Researcher: This site on a ModE family transcriptional regulator from the Terrabacteria group sets a tyrosine and a tryptophan among lysines, arginines and small polar groups. A binder has to cover the rings without leaving their polar neighbours buried and unpaired.

The target sequence: MHFADISPRIKLSLEKPSEQPDAIFGRGVAQLCRGVDRTGSLNKAAKEIGMAYSKAWRIVKHTEEAFAVQLLERNGAHGSTLTADGKALLETYEQLERDVERFAQERLAAIAAEFDR

The starting 79-residue minibinder: NLHFGSGPEAQKLKKKILEPYEFYKERVAEKLDKKAEAYLKEKKEKGEKGLTREELYDRIEKVLKKMDKIKEEIEEAFQ

Modeller: All structures and binding outcomes here come from computation rather than measurement.

Researcher: Would E26T, K34L and D68L together make the binder better?

Modeller: Probably not; it looks far worse, with no reliable pose. Originally, binder Glu26 in the first helix hydrogen-bonds to target Ser41 and the backbone of Leu42 and Asn43. Binder Asp68 in the second helix bonds to target Tyr53 and Ser54, while binder Lys34 has no steady partner. Losing the two acids may matter, but the changes can't be separated.

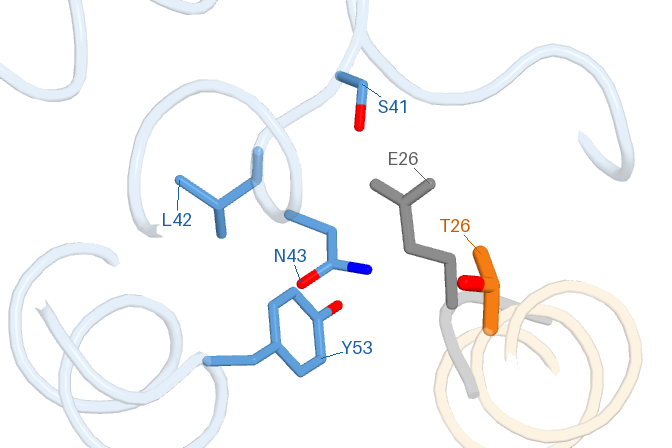
E26T overlaid on the earlier pose, with the old side chain gray, the new one orange, and target Ser41, Leu42, Asn43 and Tyr53 blue. These views use one predicted model apiece and draw its polar contacts as dashes; the discussion ignores those that don't recur across predictions.

Researcher: Is the D68N mutant worth pursuing?

Modeller: No, predicted binding is far worse, and its placement is uncertain. Binder Asp68 hydrogen-bonds to the backbone of target Tyr53 and Ser54 and to that serine's hydroxyl. Asparagine is similar in size, so the charged carboxylate probably matters.

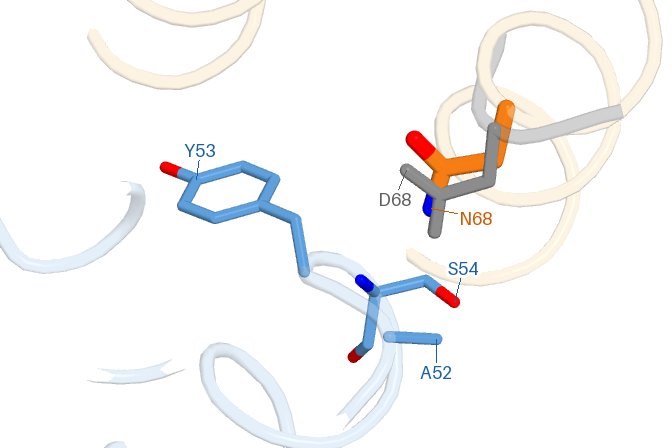
D68N overlaid on the earlier pose, beside target Ala52, Tyr53 and Ser54.

Researcher: D33I: keep or toss?

Modeller: Toss; modelled binding worsens sharply. Binder Asp33, in the first helix, forms a salt bridge with target Lys61. Isoleucine cannot pair with that charge, and no dependable pose emerges.

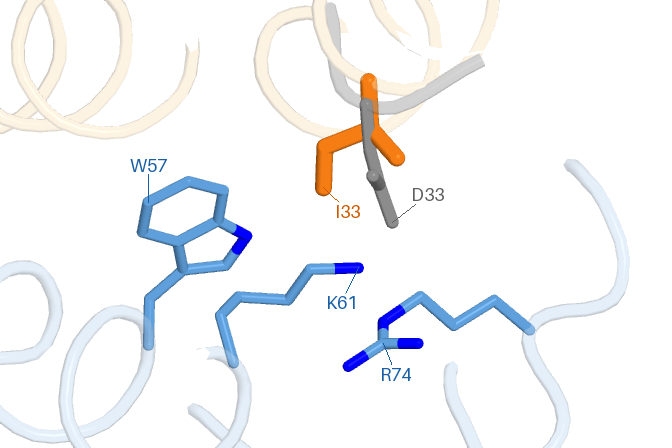
D33I overlaid on the earlier pose, near target Trp57, Lys61 and Arg74.

Researcher: Would D33E make binding worse or better?

Modeller: Much worse, by prediction, again without a settled pose. The charge survives, so the bridge to target Lys61 may depend on aspartate's shorter reach.

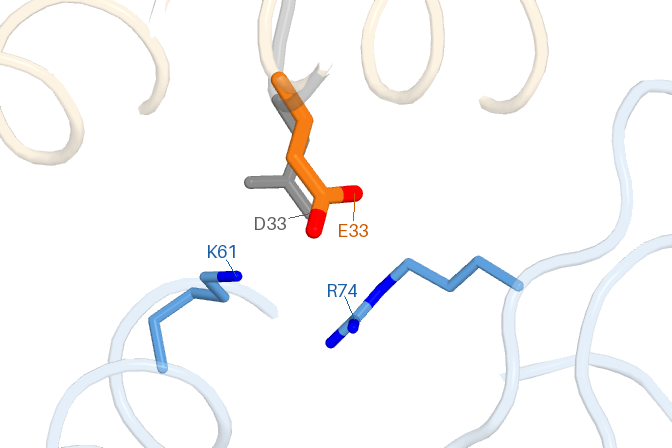
D33E overlaid on the earlier pose, near target Lys61 and Arg74.

Researcher: Does F23D gain affinity?

Modeller: No, computed affinity falls steeply. Binder Phe23, in the first helix, only grazes target Ala77, yet the mutant cannot be placed reliably. So faint a contact doesn't explain the loss.

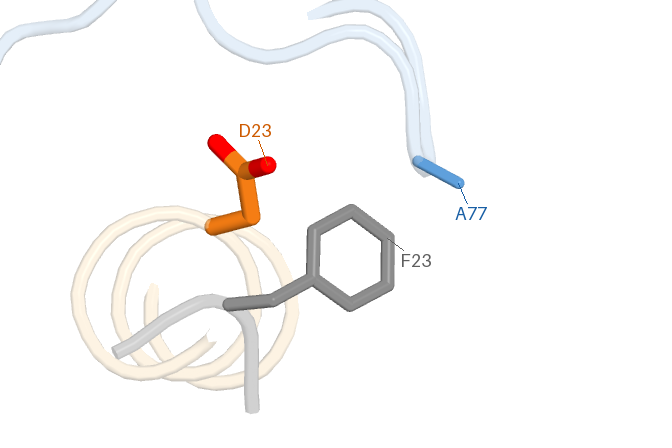
F23D overlaid on the earlier pose, beside target Ala77.

Researcher: Is D33P predicted to strengthen or weaken binding?

Modeller: Predicted to weaken it greatly, leaving no clear pose. Proline removes the charge that pairs with target Lys61 and may also distort the binder's helix.

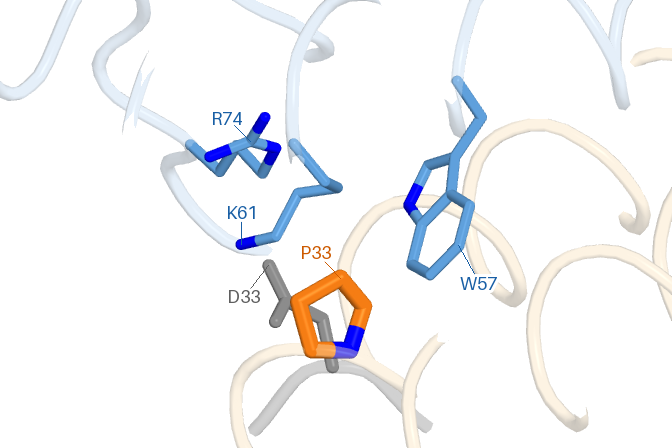
D33P overlaid on the earlier pose, near target Trp57, Lys61 and Arg74.

Researcher: Would F23N make the binder better?

Modeller: Probably, yes, and it becomes the best design so far. Binder Asn23 gives up the brush with target Ala77 and finds no steady partner. Elsewhere, binder Glu26 loses its bond to target Leu42, and binder Lys71 no longer sits near the like-charged target Lys47. That relief may help, though the contacts offer no clear cause. The contrast with aspartate suggests this position accepts polarity but not negative charge.

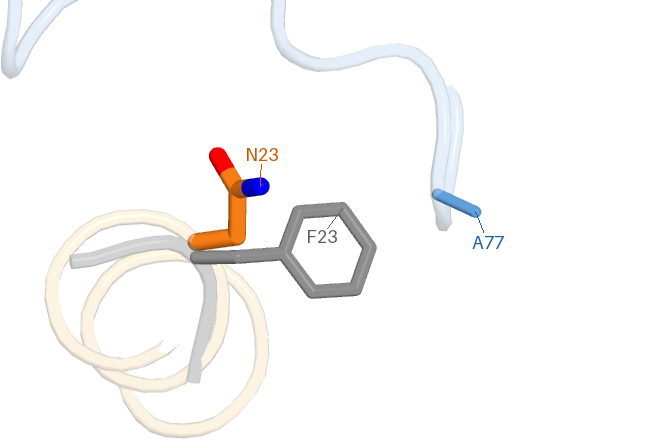
F23N beside target Ala77.

Researcher: With Asn23 carried forward in the binder, is R53K worth pursuing?

Modeller: Not for binding, which is predicted to stay about the same. Binder Arg53, in the second helix, rests against target Glu65, while lysine hardly reaches it. That packing seems dispensable when the charge is kept. Arginine stays.

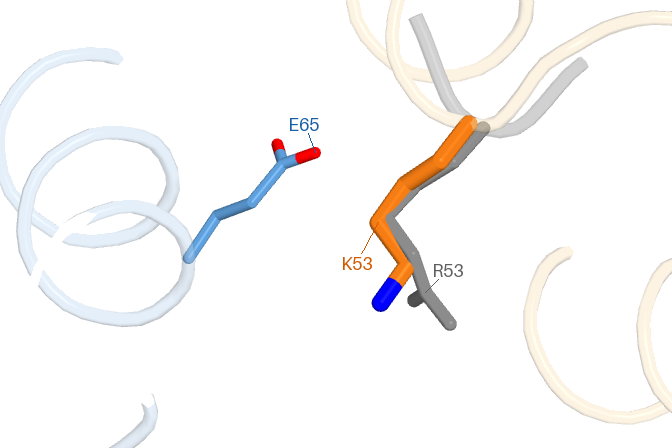
R53K beside target Glu65.

Researcher: E26F, E30H and D58Y together: keep or toss?

Modeller: Toss; predicted binding is far worse, and the pose shifts. Binder Phe26 lies against target Arg74 and Gly79, abandoning the bonds to Ser41 and Asn43. Binder His30 still meets target Arg74 but loses a bond to the Gly76 backbone. Binder Tyr58 has no steady contact, and the salt bridges from binder positions 54 and 58 to target Arg58 vanish. The damage may be spread across both helices.

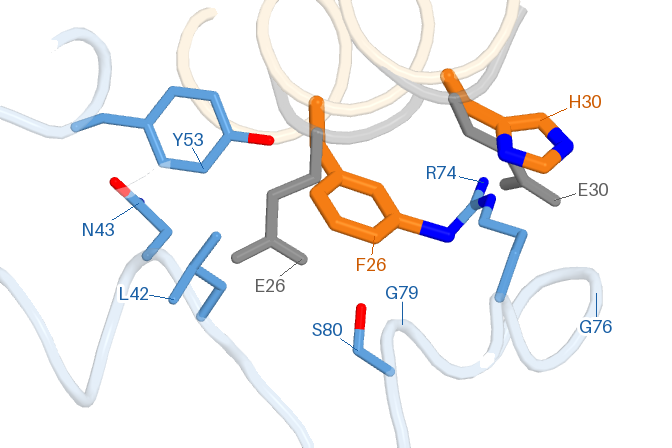
E26F and E30H among target Asn43, Tyr53, Arg74, Gly76 and Gly79.

Researcher: Would D68T make binding worse or better?

Modeller: Far worse in the model, with no trustworthy pose. Threonine's hydroxyl apparently cannot replace the carboxylate's bonds to target Tyr53 and Ser54, consistent with the leucine and asparagine mutants.

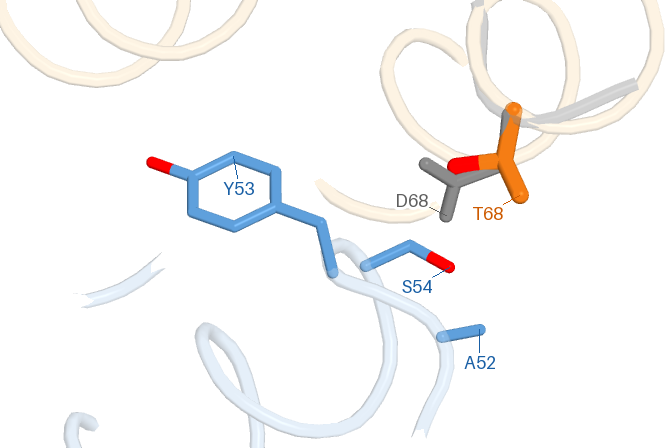
D68T overlaid on the earlier pose, beside target Ala52, Tyr53 and Ser54.

Researcher: Do R53Y, D58E and E61N together gain affinity?

Modeller: No, expected affinity drops sharply and the placement becomes uncertain. Beforehand, binder Arg53 touches target Glu65, while binder Asp58 and Glu61 both bridge to target Arg58. Disturbing that acidic pair is a plausible cause, but no single change can be blamed.

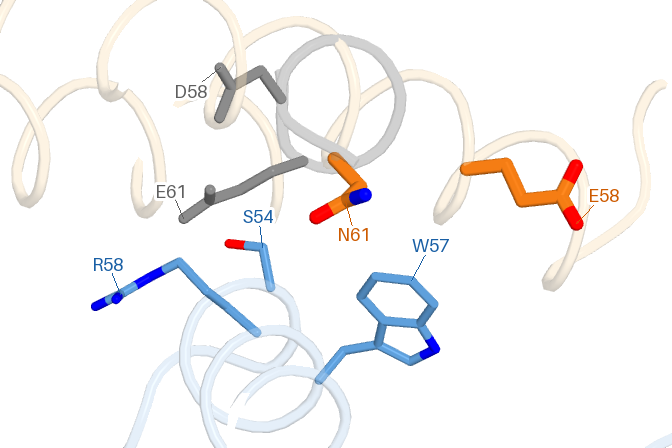
E61N and D58E near target Ser54, Trp57 and Arg58.

Researcher: Is E30A predicted to strengthen or weaken binding?

Modeller: Neither; predicted binding stays about level, so glutamate remains. Binder Glu30 lies against target Arg74 and bonds to the Gly76 backbone, whereas alanine only skims both. Binder Arg27 gains contact with target Ala77, and binder Asp68 loses its bond to target Tyr53. The glutamate's contacts appear expendable.

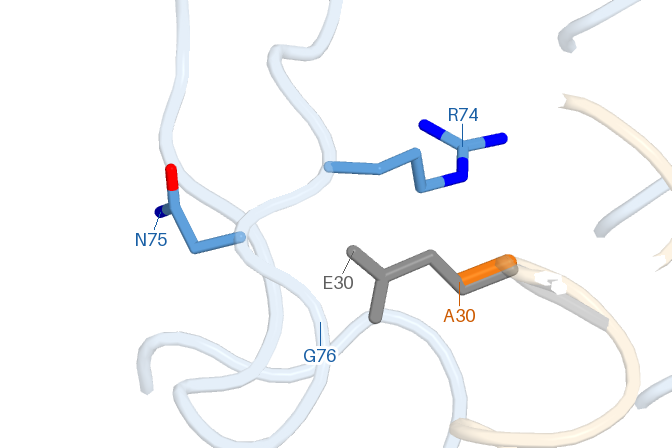
E30A near target Arg74, Asn75 and Gly76.

Researcher: Would E26D make the binder better?

Modeller: Probably not; it looks far worse and lacks a reliable pose. Binder Glu26 bonds to target Ser41 and the Asn43 backbone while lying against Tyr53. Aspartate, one carbon shorter, probably cannot carry the charge that far.

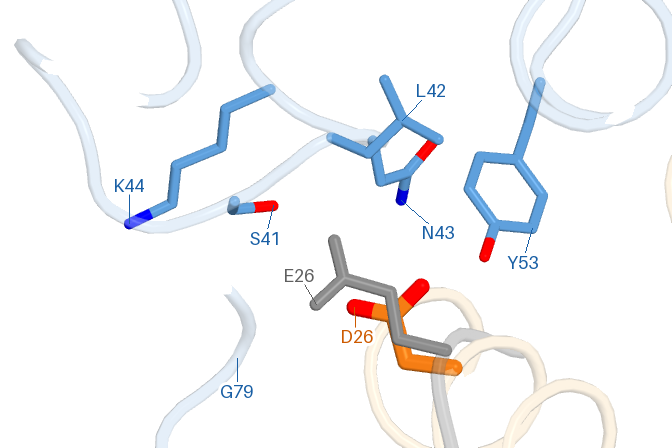
E26D overlaid on the earlier pose, near target Ser41, Leu42, Asn43 and Tyr53.

Researcher: Is the K71Q mutant worth pursuing?

Modeller: Yes, it is predicted to bind better, and the change joins F23N in the best design so far. Neither side chain at this second-helix position steadily touches the target, so the benefit is probably indirect. Salt bridges appear from binder Glu22 to target Lys47 and from binder Arg53 to target Glu65, although binder Lys65 leaves target Ser54 and binder Asp68 loses its bond to target Tyr53. Less positive charge may suit this basic surface.

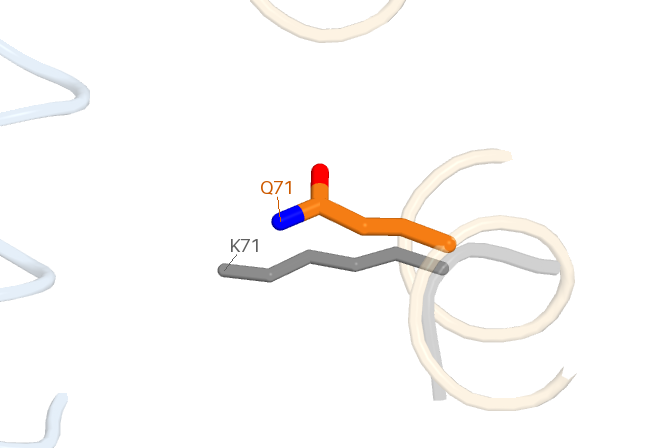
K71Q, with no target residue close enough to draw.

Researcher: E22D, E54K and Y57G together: keep or toss?

Modeller: Toss; modelled binding worsens. Binder Asp22 keeps the bridge to target Lys47. Binder Lys54, however, trades a bridge to target Arg58 and a bond to His62 for a backbone hydrogen bond to that arginine. Binder Tyr57 covers target Trp57, Arg58 and Lys61, where glycine makes scant contact. Lost packing and reversed charge could both contribute.

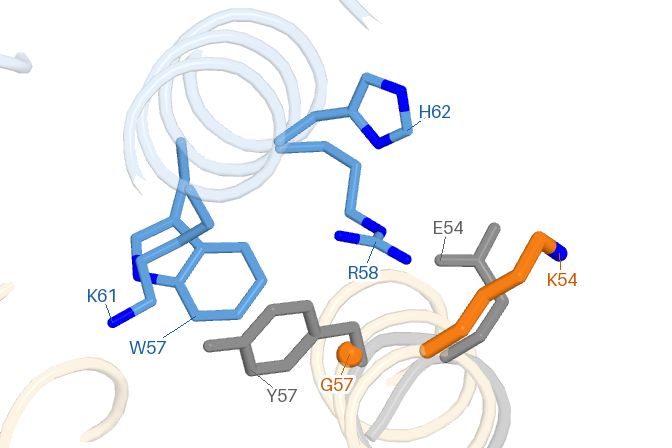
Y57G and E54K near target Trp57, Arg58, Lys61 and His62.

Researcher: Would E26H, Y57V and E61Q together make binding worse or better?

Modeller: Much worse, by prediction, with no settled pose. The changes replace binder Glu26 at target Ser41 and Asn43, binder Tyr57 over target Trp57, and binder Glu61 opposite target Arg58. Hydrogen bonds, aromatic packing and a salt bridge are all at stake, in unknown shares.

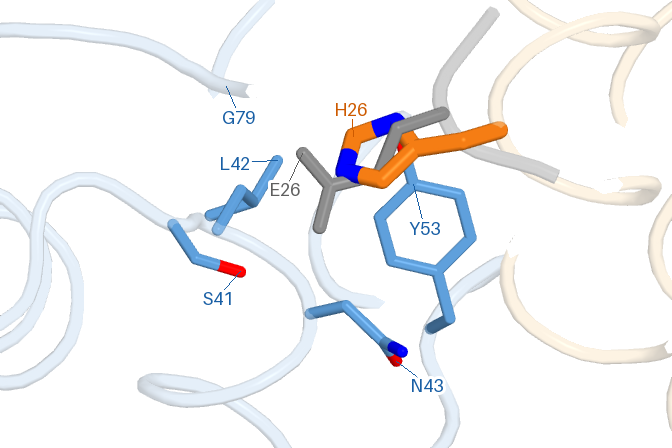
E26H near target Ser41, Leu42, Asn43 and Tyr53.

Researcher: Does R53E gain affinity?

Modeller: No, it lowers predicted affinity. Binder Arg53 bridges to target Glu65, whereas binder Glu53 bonds to target Asn43 in a different pose. Repulsion between the acids may disfavor the old arrangement, which fits lysine being tolerated.

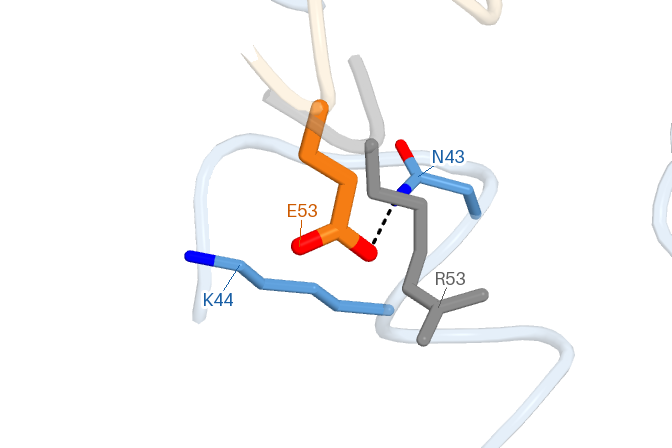
R53E near target Asn43 and Lys44, with the old binder overlaid on the new pose.

Researcher: Is E61W predicted to strengthen or weaken binding?

Modeller: Predicted to weaken it greatly. Binder Trp61 lies against target Ser54 and Arg58 but cannot make glutamate's salt bridge. Binder Glu54 and Asp58 also lose their bridges to that arginine, and binder Tyr57 loses its packing there. The bulky ring seems to disrupt the whole cluster.

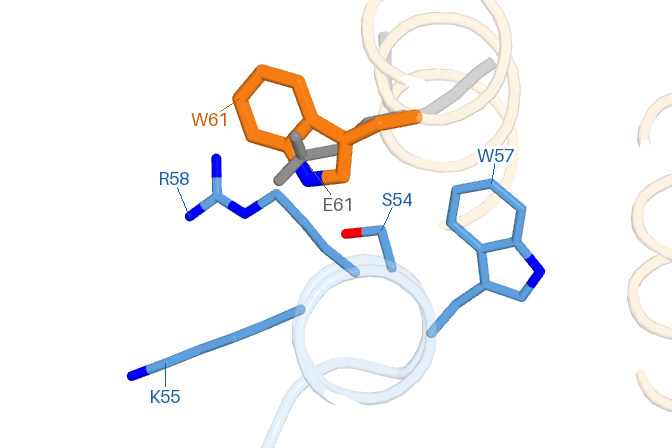
E61W near target Ser54, Lys55, Trp57 and Arg58.

Researcher: Would E19D, E22M and K25E together make the binder better?

Modeller: Probably, yes, and these first-helix changes are kept. Binder Met22 gives up the bridge to target Lys47 but lies along Asn43, Lys44 and Lys47, with its backbone bonding to Asn43. Binder Glu25 retains lysine's contact with target Tyr53 and adds a bond to Asn43. Binder Asp19 grazes target Lys44, where glutamate had no steady contact, and binder Asn23 now bonds to the backbone of target Ala77. Broader packing and added hydrogen bonds may explain the gain, but the credit belongs to the set.

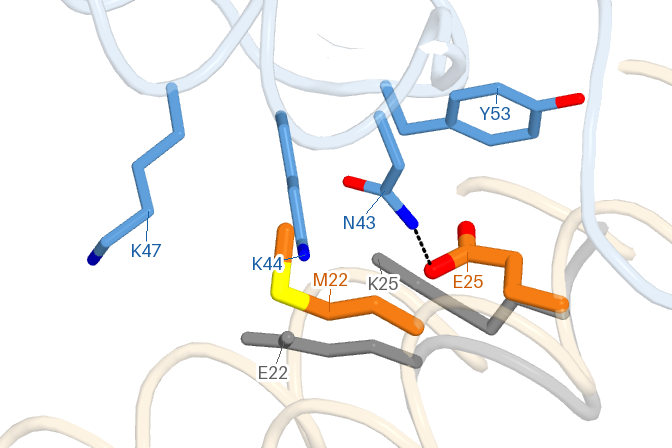
E22M and K25E near target Asn43, Lys44, Lys47 and Tyr53.

Researcher: Which design is best overall?

Modeller: The one carrying E19D, E22M, F23N, K25E and K71Q. It is predicted to bind far better than the start, with a confidently modelled interface.

Its sequence: NLHFGSGPEAQKLKKKILDPYMNYEERVAEKLDKKAEAYLKEKKEKGEKGLTREELYDRIEKVLKKMDKIQEEIEEAFQ

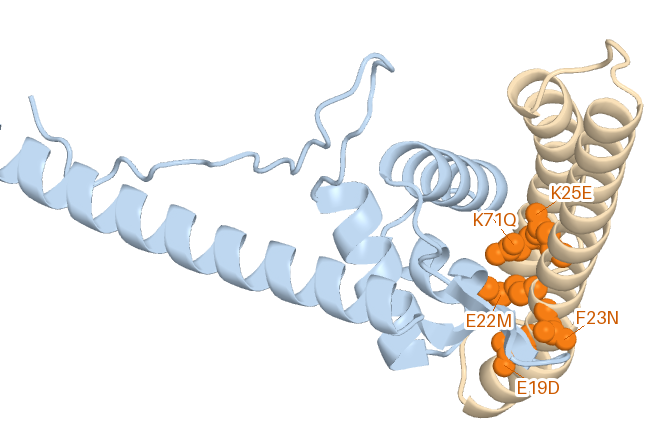
The whole final complex, with the target pale blue, the binder pale orange and side chains that differ from the start as orange spheres.

Researcher: What does this target want from a binder?

Modeller: The predictions favor precisely placed acids: binder Glu26 at target Ser41 and Asn43, binder Asp33 at target Lys61, and binder Asp68 at target Ser54. Binder Glu61, with Glu54 and Asp58, surrounds target Arg58. Between these polar anchors, binder Ala29, Tyr57, Ile60 and Leu64 cover target Tyr53 and Trp57, though no mutant isolates their contributions.

They also favor a positive side chain at binder position 53, opposite target Glu65, neutral amides at binder positions 23 and 71, and the binder's Asp19, Met22 and Glu25 as a group. They argue against aspartate at binder position 23, glutamate at 53, tryptophan at 61 and a neutral residue at 68. At binder positions 26 and 33, avoid even swapping one acid for the other, because length appears to matter as well as charge.